The target is a DUF2218 domain-containing protein from Alphaproteobacteria.

Target sequence: MTETLTYQTGTFTTDHASKYLQQLCKHFAHKIEVEYDPSSARMALPTGPATLAADGDRLTARISGADDAALDRARHIIDDHLKRFAHRENFEAMDWQAA

Starting antibody Fv, with VH and VL each numbered sequentially: VH: EVQLVQSGAEVKKPGASVKVSCKASGYTFTDYAMHWVRQAPGQGLEWIGGIFPFFDVGFYRRKFQGRVTMTADTSTSTVYMELSSLRSEDTAVYYCARNYTRSVLTPGYWGQGTLVTVSS VL: DVQVTQSPSSLSASVGDRVTITCRSSQSVSPFGFKPRVSWYLHKPGKAPQLLIYENDKRASGVPDRFSGSGSGTDFTLTISSLQPEDFATYYCQQYLLNNITFGQGTKVEIK

Here is the predicted structure of the unmutated complex.
């Protein structure tokens, strides 16, 4: 439902922000609508639209969902895939904040 | 080639639940979303929701939120739709439909339909 | 949810006629810049719907070239350039925006 979306923002400090952004987008592009370049992205996640931004050493994800359950699923989609890409940095989850 | 085979017709009483299955073949199951669309007698097509098997996440029309659950079993390439708290207006033919492309959502390949009748 | 309105609700036409059906959505863009996409379906009683056009103007596999789609923003059109006897059916537009799918109410095309 698009009428009442809630939002959260996650951050991850890493020297590889652009690399991880592109890895996420390339991986999801076969499953959902994705448009991206090395510094920014938008994705039509099942739970709601999301964006990514890579700015210096900071990867930012903005997610949306109709309720907290949708936001929780969106967080897990992002975190689980980043965990695989950033395993050498011992990544477990982004720093998620209410927007 | 792409084949979607749905479970058989169901007769239910108001207040009950129904679970319809849709077995997919002829393509890589996790590459495409699966939709559920229904048509009540004398009515148009109505999208209920869908599921992305790759993410194991359903997404539903607001009208059905709280009454519908869609699940996917990748080991059997089967999608399920369960609709609860049935009412007489839920009487319809229910179709599963695989997304036509991998990304932009368009129901494209349809199952044969499953009649669900809700009567007292 | 996005509202989608088809016009006309029904029409009568002869074989060989040019038929135009329109579809209007209540929304043309989202906060993240996603745009609505429209698909068109043919539906006959007792059969599953058949996809004709997807992503506004692309013909699905096996669909004759007499079917074409056009439009952008909130206004979209299905054109049948020369109506054939097998084209007697109900036509639905379907809008996609941000994982939301809405069908129009349908347009019944009757052959005289």

All structures and binding outcomes here are computed predictions, not measurements.

Let's talk about round 1, VL F34V. It is predicted to hurt binding badly compared with the starting design. In CDR-L1, Phe34 lies against the target's Glu33, Arg42 and Met43, and with valine there the model cannot place the antibody reliably. A short, branched side chain probably cannot cover the surface that the ring does. The starting design remains the incumbent.

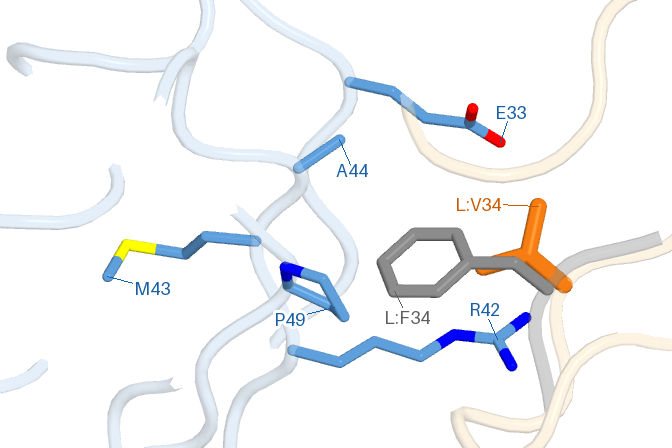
VL F34V overlaid on the earlier design's pose, with the old side chain in gray, the new one in orange, and target Glu33, Arg42, Met43, Ala44 and Pro49 in blue. In every panel, a dashed line is a polar contact in that particular model; the text counts only contacts that most of the models share.

The annotation for round 2, VH F54Y, is a predicted gain in affinity. Phe54 in CDR-H2 rests on the target's His27 and Lys31. Tyrosine keeps the Lys31 contact, packs against target His81, and hydrogen bonds to His27, His81 and Arg84. The likely benefit is a hydroxyl delivered to polar partners without giving up the ring.

Elsewhere, VH Arg62 picks up target Thr2, VH Phe55 loses target Ile32, and VL Asn99 loses its hydrogen bond to the backbone of target Pro46. Tyr54 is carried forward.

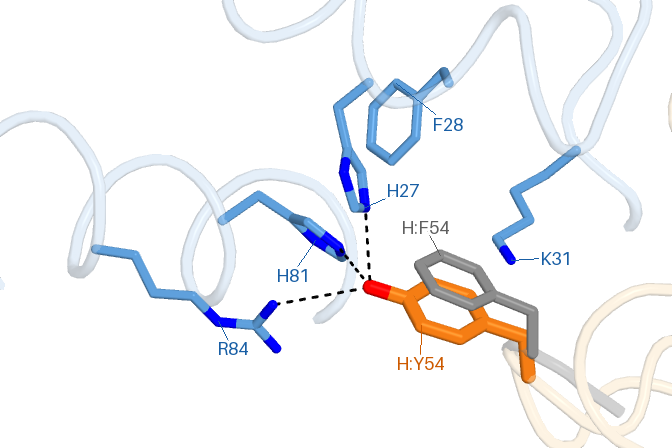
VH F54Y with target His27, Phe28, Lys31, His81 and Arg84.

In round 3, the binder bearing VH F55Q is expected to engage the target far less tightly than the incumbent does. Phe55, also in CDR-H2, sits among the target's Phe28, Lys31, Pro46 and Ile77, a largely hydrophobic patch. Glutamine yields no dependable pose, plausibly because a flexible, polar amide is a poor substitute for a ring in such surroundings. Phe55 stays.

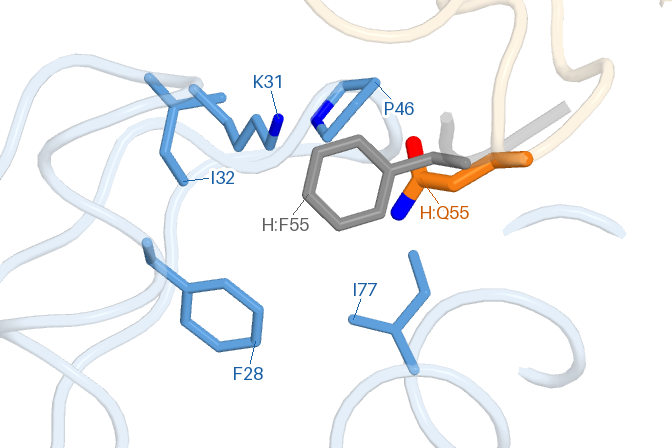
VH F55Q overlaid on the earlier pose, with target Phe28, Lys31, Ile32, Pro46 and Ile77.

Round 4 brings us to VH V104G, which helps predicted binding. Neither valine nor glycine at this CDR-H3 position keeps up a contact with the target. Elsewhere, VL Phe32 gains target Leu5 and VH Arg62 lets go of target Thr2. Glycine might let the loop settle differently, but the contacts do not really explain the gain. Gly104 joins Tyr54 in the incumbent.

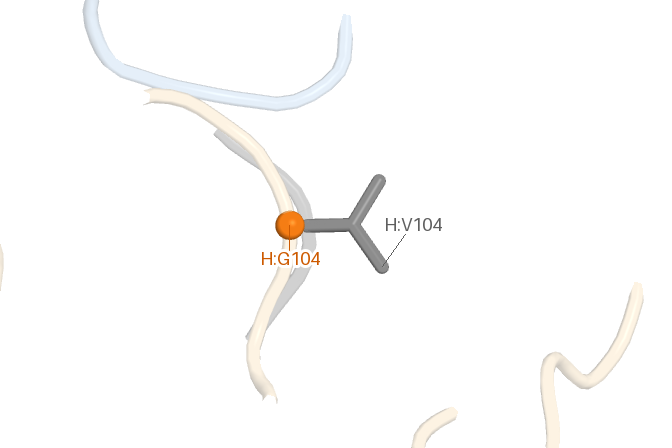
VH V104G, with no target residue near enough to be drawn.

For round 5, VH F52W, the prediction reads strongly affinity-reducing. Phe52 in CDR-H2 leans on the target's Ile32 and Pro46, while the tryptophan variant has no trustworthy placement. A larger hydrophobic side chain only helps if there is room for it, and the indole may be too broad for this spot. The edit is dropped.

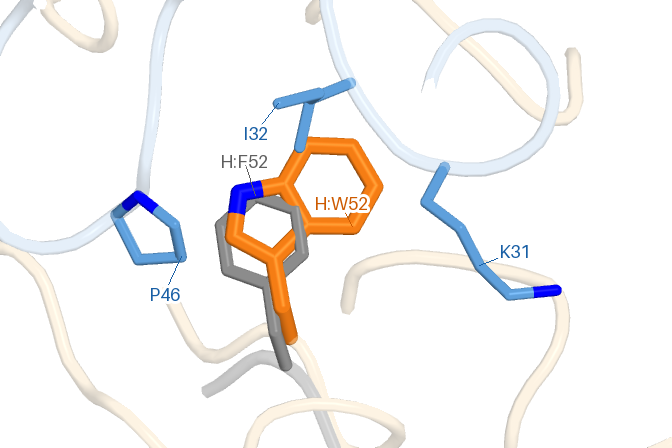
VH F52W with target Lys31, Ile32 and Pro46.

With VH Y54T in round 6, the binder is modelled as holding the target much more weakly than the incumbent does. Tyr54 hydrogen bonds to the target's His27, His81 and Arg84 while packing against Lys31 and His81. With threonine, no convincing complex emerges. Threonine has a hydroxyl too, but presumably holds it too near the backbone to reach those partners, and it has no ring to pack. Tyr54 is kept.

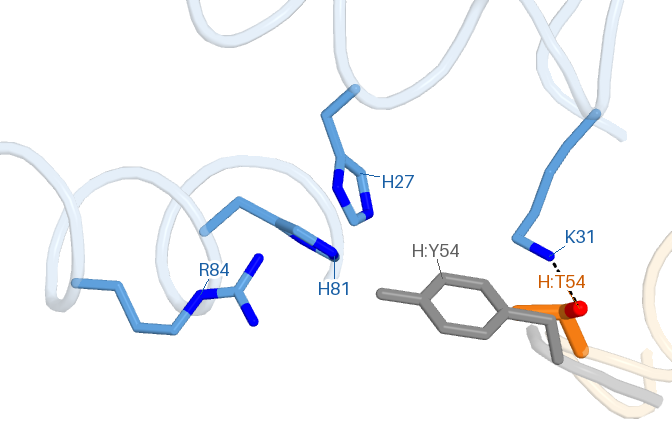
VH Y54T with target His27, Lys31, His81 and Arg84.

Let's take VL L98G for round 7. It is predicted to hurt binding. Leu98 in CDR-L3 packs against the target's Ala44 and Pro49, whereas glycine only grazes Glu33 and Ala44. VL Phe32 also trades target Leu5 for Thr51, and VL Asn99 regains its hydrogen bond to the backbone of target Pro46. Removing the side chain probably costs the contact with Pro49 and may loosen the loop. Leucine stays.

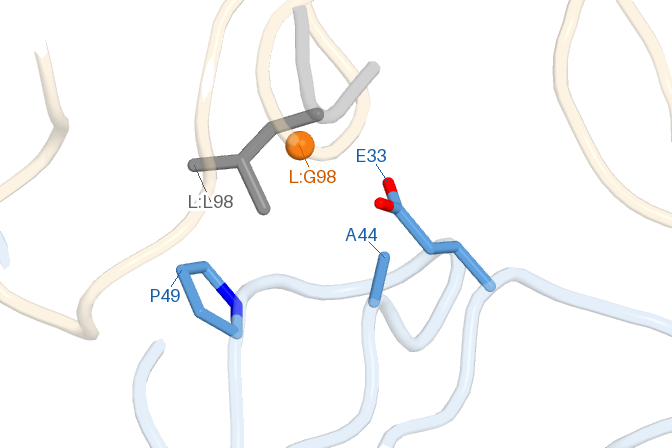
VL L98G with target Glu33, Ala44 and Pro49.

The computed annotation for round 8, VH F52K, is affinity-enhancing. Lysine retains the packing that phenylalanine has on the target's Ile32 and Pro46, and adds a hydrogen bond to the backbone of target Lys31. Its slender hydrocarbon stem seems to stand in for the ring, leaving the amine to reach a carbonyl. VH Phe55 also recovers target Ile32, and VL Tyr96 now packs against target Glu33. The incumbent moves on with VH Lys52, Tyr54 and Gly104.

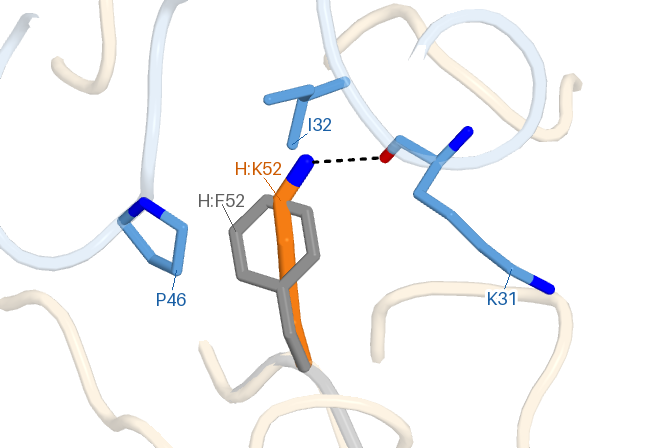
VH F52K with target Lys31, Ile32 and Pro46.

The round 9 binder, bearing VH F55Y, is predicted to engage far less tightly than this incumbent. Phe55 is now surrounded by the target's Phe28, Lys31, Ile32, Pro46 and Ile77, and adding a hydroxyl leaves the model unsure how the proteins meet. The same substitution helps at VH position 54, where polar partners are available. Here it may crowd the patch or bury a hydroxyl without a good partner. The edit is discarded.

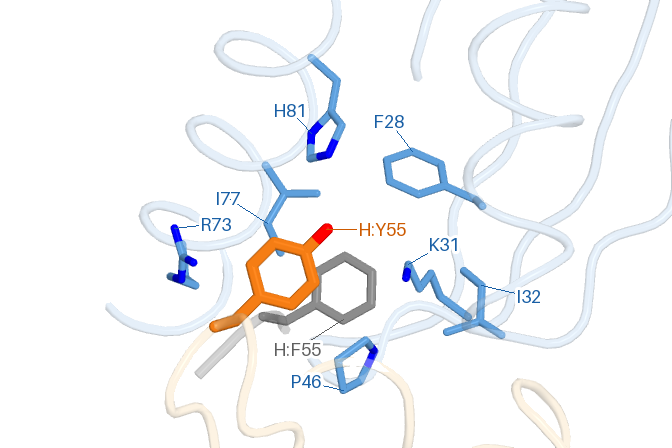
VH F55Y overlaid on the earlier pose, with target Phe28, Lys31, Ile32, Pro46, Arg73, Ile77 and His81.

Let's look at round 10, VH R102Y. It severely hurts modelled binding. Arg102 in CDR-H3 only brushes the target's His30 and Lys31, and tyrosine does the same, while VL Phe32 loses target Leu5. These small changes do not account for so large a drop. Arg102 is retained.

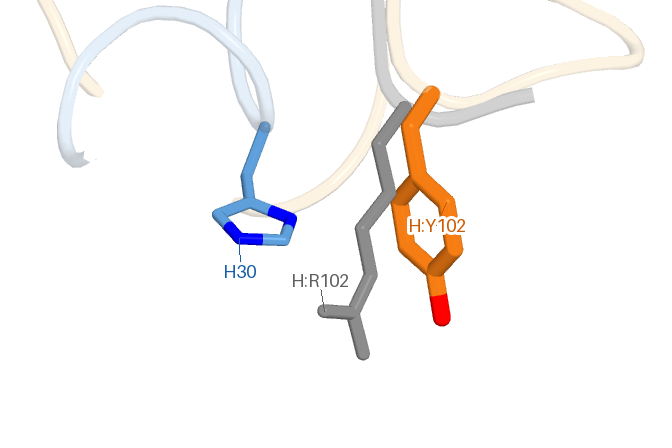
VH R102Y with target His30.

Round 11, VL L98Y, is annotated as a predicted loss of affinity. In the incumbent, Leu98 now makes only glancing contact with the target's Glu33, Ala44 and Pro49. Tyrosine packs against target Ala44, Gly48 and Pro49 and hydrogen bonds to the backbone of Leu45 and Gly48.

However, VL Tyr96 loses its packing on target Glu33, and VL Asn99 loses its own hydrogen bond to the Leu45 backbone. The big ring appears to win its contacts at its neighbours' expense, so it pays to inspect the whole loop. The incumbent stands.

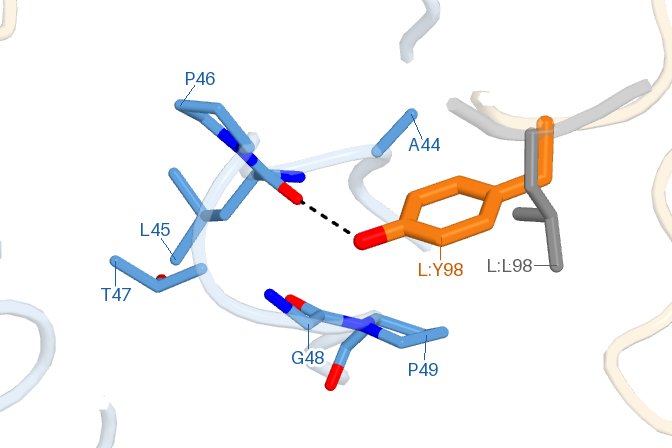
VL L98Y with the target stretch from Ala44 to Pro49.

In round 12, the binder bearing VL L98V is expected to engage about as tightly as the incumbent does. Valine replaces leucine's light touches with packing on target Pro49. A backbone-to-backbone hydrogen bond appears between VH Ser103 and target Glu33, while VL Phe32 loses its backbone hydrogen bond to target Arg42 and VL Tyr96 its packing on Glu33. The gains and losses seem to cancel, and the edit is not adopted.

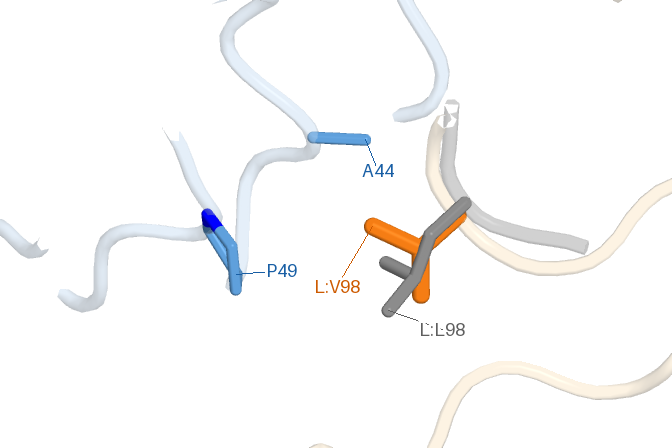
VL L98V with target Ala44 and Pro49.

Let's turn to VH F55L in round 13. It is predicted to weaken binding greatly. Phenylalanine spans the target's Phe28, Lys31, Ile32, Pro46 and Ile77, but leucine gives no settled binding arrangement. Together with glutamine and tyrosine, this suggests that the patch needs the size and flat shape of a plain phenyl ring as well as its hydrophobicity. Phe55 stays.

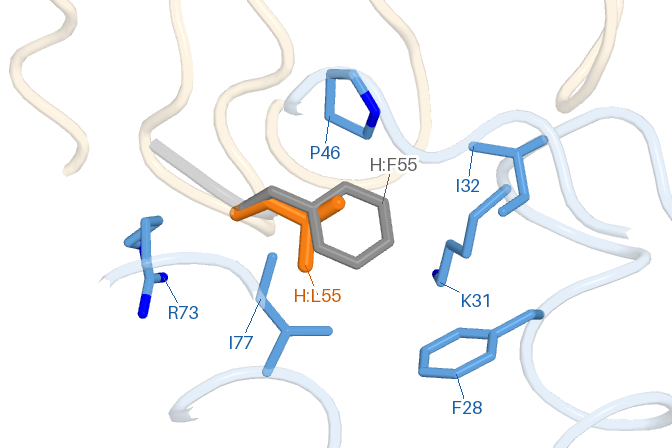
VH F55L overlaid on the earlier pose, with target Phe28, Lys31, Ile32, Pro46, Arg73 and Ile77.

The computed verdict on round 14, VH Y54N, is sharply affinity-reducing. Tyrosine bonds to the target's His27, His81 and Arg84, whereas the asparagine variant cannot be positioned with any certainty. Like threonine, asparagine can form hydrogen bonds but is short and has no ring. Both results point to a need for reach and for packing against target Lys31, so Tyr54 remains.

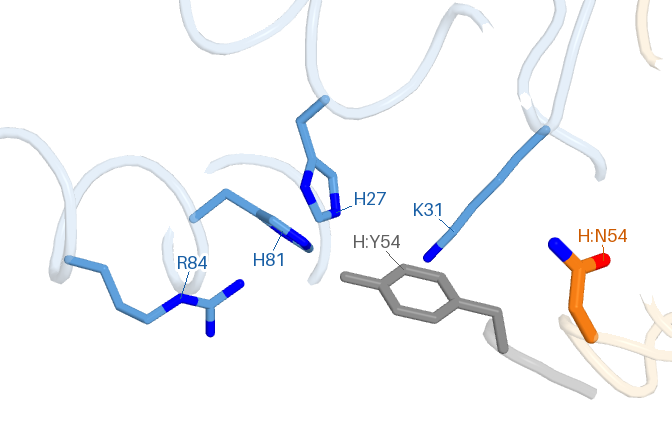
VH Y54N with target His27, Lys31, His81 and Arg84.

Carrying VH R102P in round 15, the binder is modelled as holding the target about as well as the incumbent does. Proline, like arginine, just skims the target's His30 and Lys31. Since it has neither arginine's length nor its charge, those features look dispensable here. With no clear gain, the incumbent keeps Arg102.

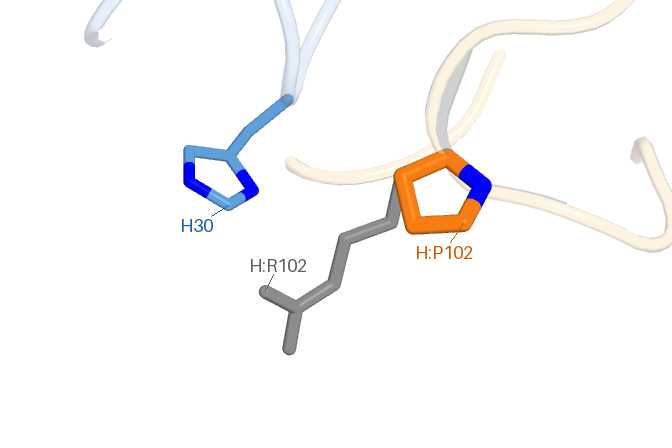
VH R102P with target His30.

Let's talk about round 16, VH R102F. It does heavy damage to predicted binding. Arginine's faint contact with target His30 and Lys31 gives way to a complex the model cannot resolve. With tyrosine also costly and proline tolerated, the trouble may be a bulky aromatic ring disturbing CDR-H3, though the contacts do not show this. The edit is dropped.

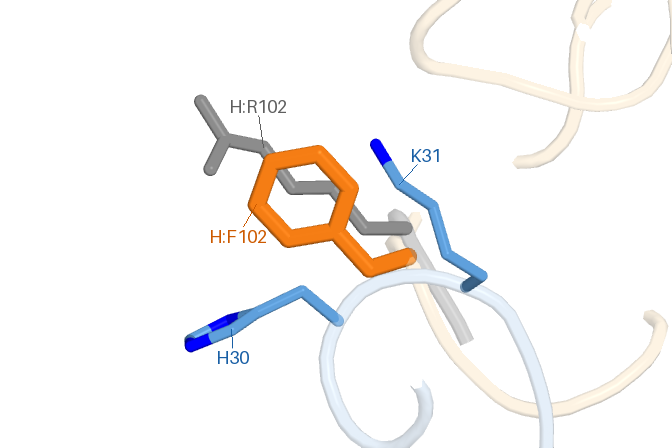
VH R102F overlaid on the earlier pose, with target His30 and Lys31.

The annotation for round 17, VL L98D, is roughly neutral for predicted affinity. Where leucine lightly touches the target's Glu33, Ala44 and Pro49, aspartate rests against Pro49. As with valine, VH Ser103 gains a backbone hydrogen bond with target Glu33, and VL Tyr96 loses its packing there. Tolerance of a charged residue suggests that size matters more than hydrophobicity at this position. Leu98 is kept.

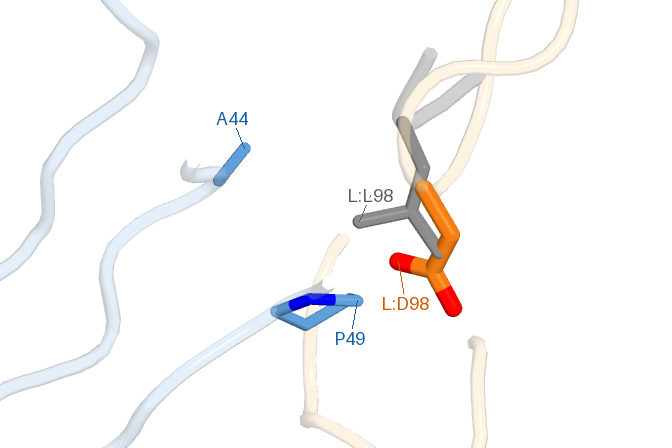
VL L98D with target Ala44 and Pro49.

The best design overall is the one from round 8, which combines VH F52K, F54Y and V104G. It is predicted to bind far better than the starting design, and its interface is modelled with confidence.

Final sequence: VH: EVQLVQSGAEVKKPGASVKVSCKASGYTFTDYAMHWVRQAPGQGLEWIGGIKPYFDVGFYRRKFQGRVTMTADTSTSTVYMELSSLRSEDTAVYYCARNYTRSGLTPGYWGQGTLVTVSS VL: DVQVTQSPSSLSASVGDRVTITCRSSQSVSPFGFKPRVSWYLHKPGKAPQLLIYENDKRASGVPDRFSGSGSGTDFTLTISSLQPEDFATYYCQQYLLNNITFGQGTKVEIK

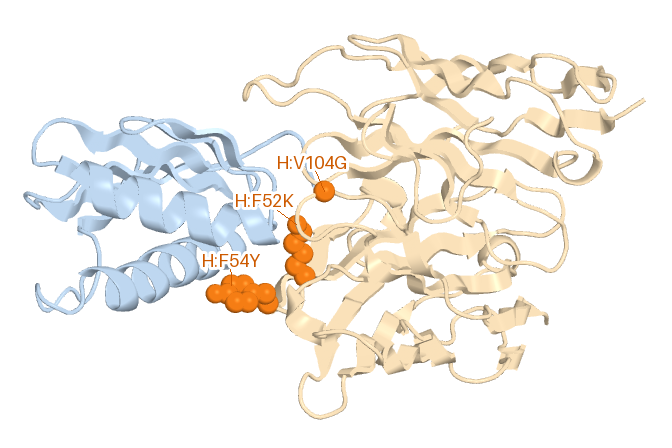
The whole final complex, with the target in pale blue, the binder in pale orange, and the side chains that differ from the start as orange spheres.

Against this target, the predictions favor an interface carried by CDR-H2 and CDR-L1. VH position 55 does best with phenylalanine, set against the target's Phe28, Lys31, Ile32, Pro46 and Ile77. VH position 54 prefers tyrosine, which packs on target Lys31 and reaches His27, His81 and Arg84 with hydrogen bonds. VH position 52 prefers lysine, which lies along target Ile32 and Pro46 and bonds to the Lys31 backbone. VL position 34 favors phenylalanine over target Glu33, Arg42, Met43 and Ala44, although valine is the only alternative tried.

Around that core, VH Asp31 forms a salt bridge with target Lys31, VL Phe32 covers target Leu5, Tyr7 and Pro49, and VL Asn99 bonds to the backbone of target Leu45, but no round edits these positions. Glycine is favored over valine at VH position 104, apparently for indirect reasons. There is some freedom at VL position 98, where leucine, valine and aspartate fare alike, and at VH position 102, which accepts arginine or proline.

The predictions argue against even conservative replacements of VH Phe55, short polar residues at VH position 54, tryptophan at VH position 52, and shrinking VL Phe34 to valine. They also disfavor phenylalanine or tyrosine at VH position 102 and glycine or tyrosine at VL position 98, even though the best design makes little contact with the target at either position.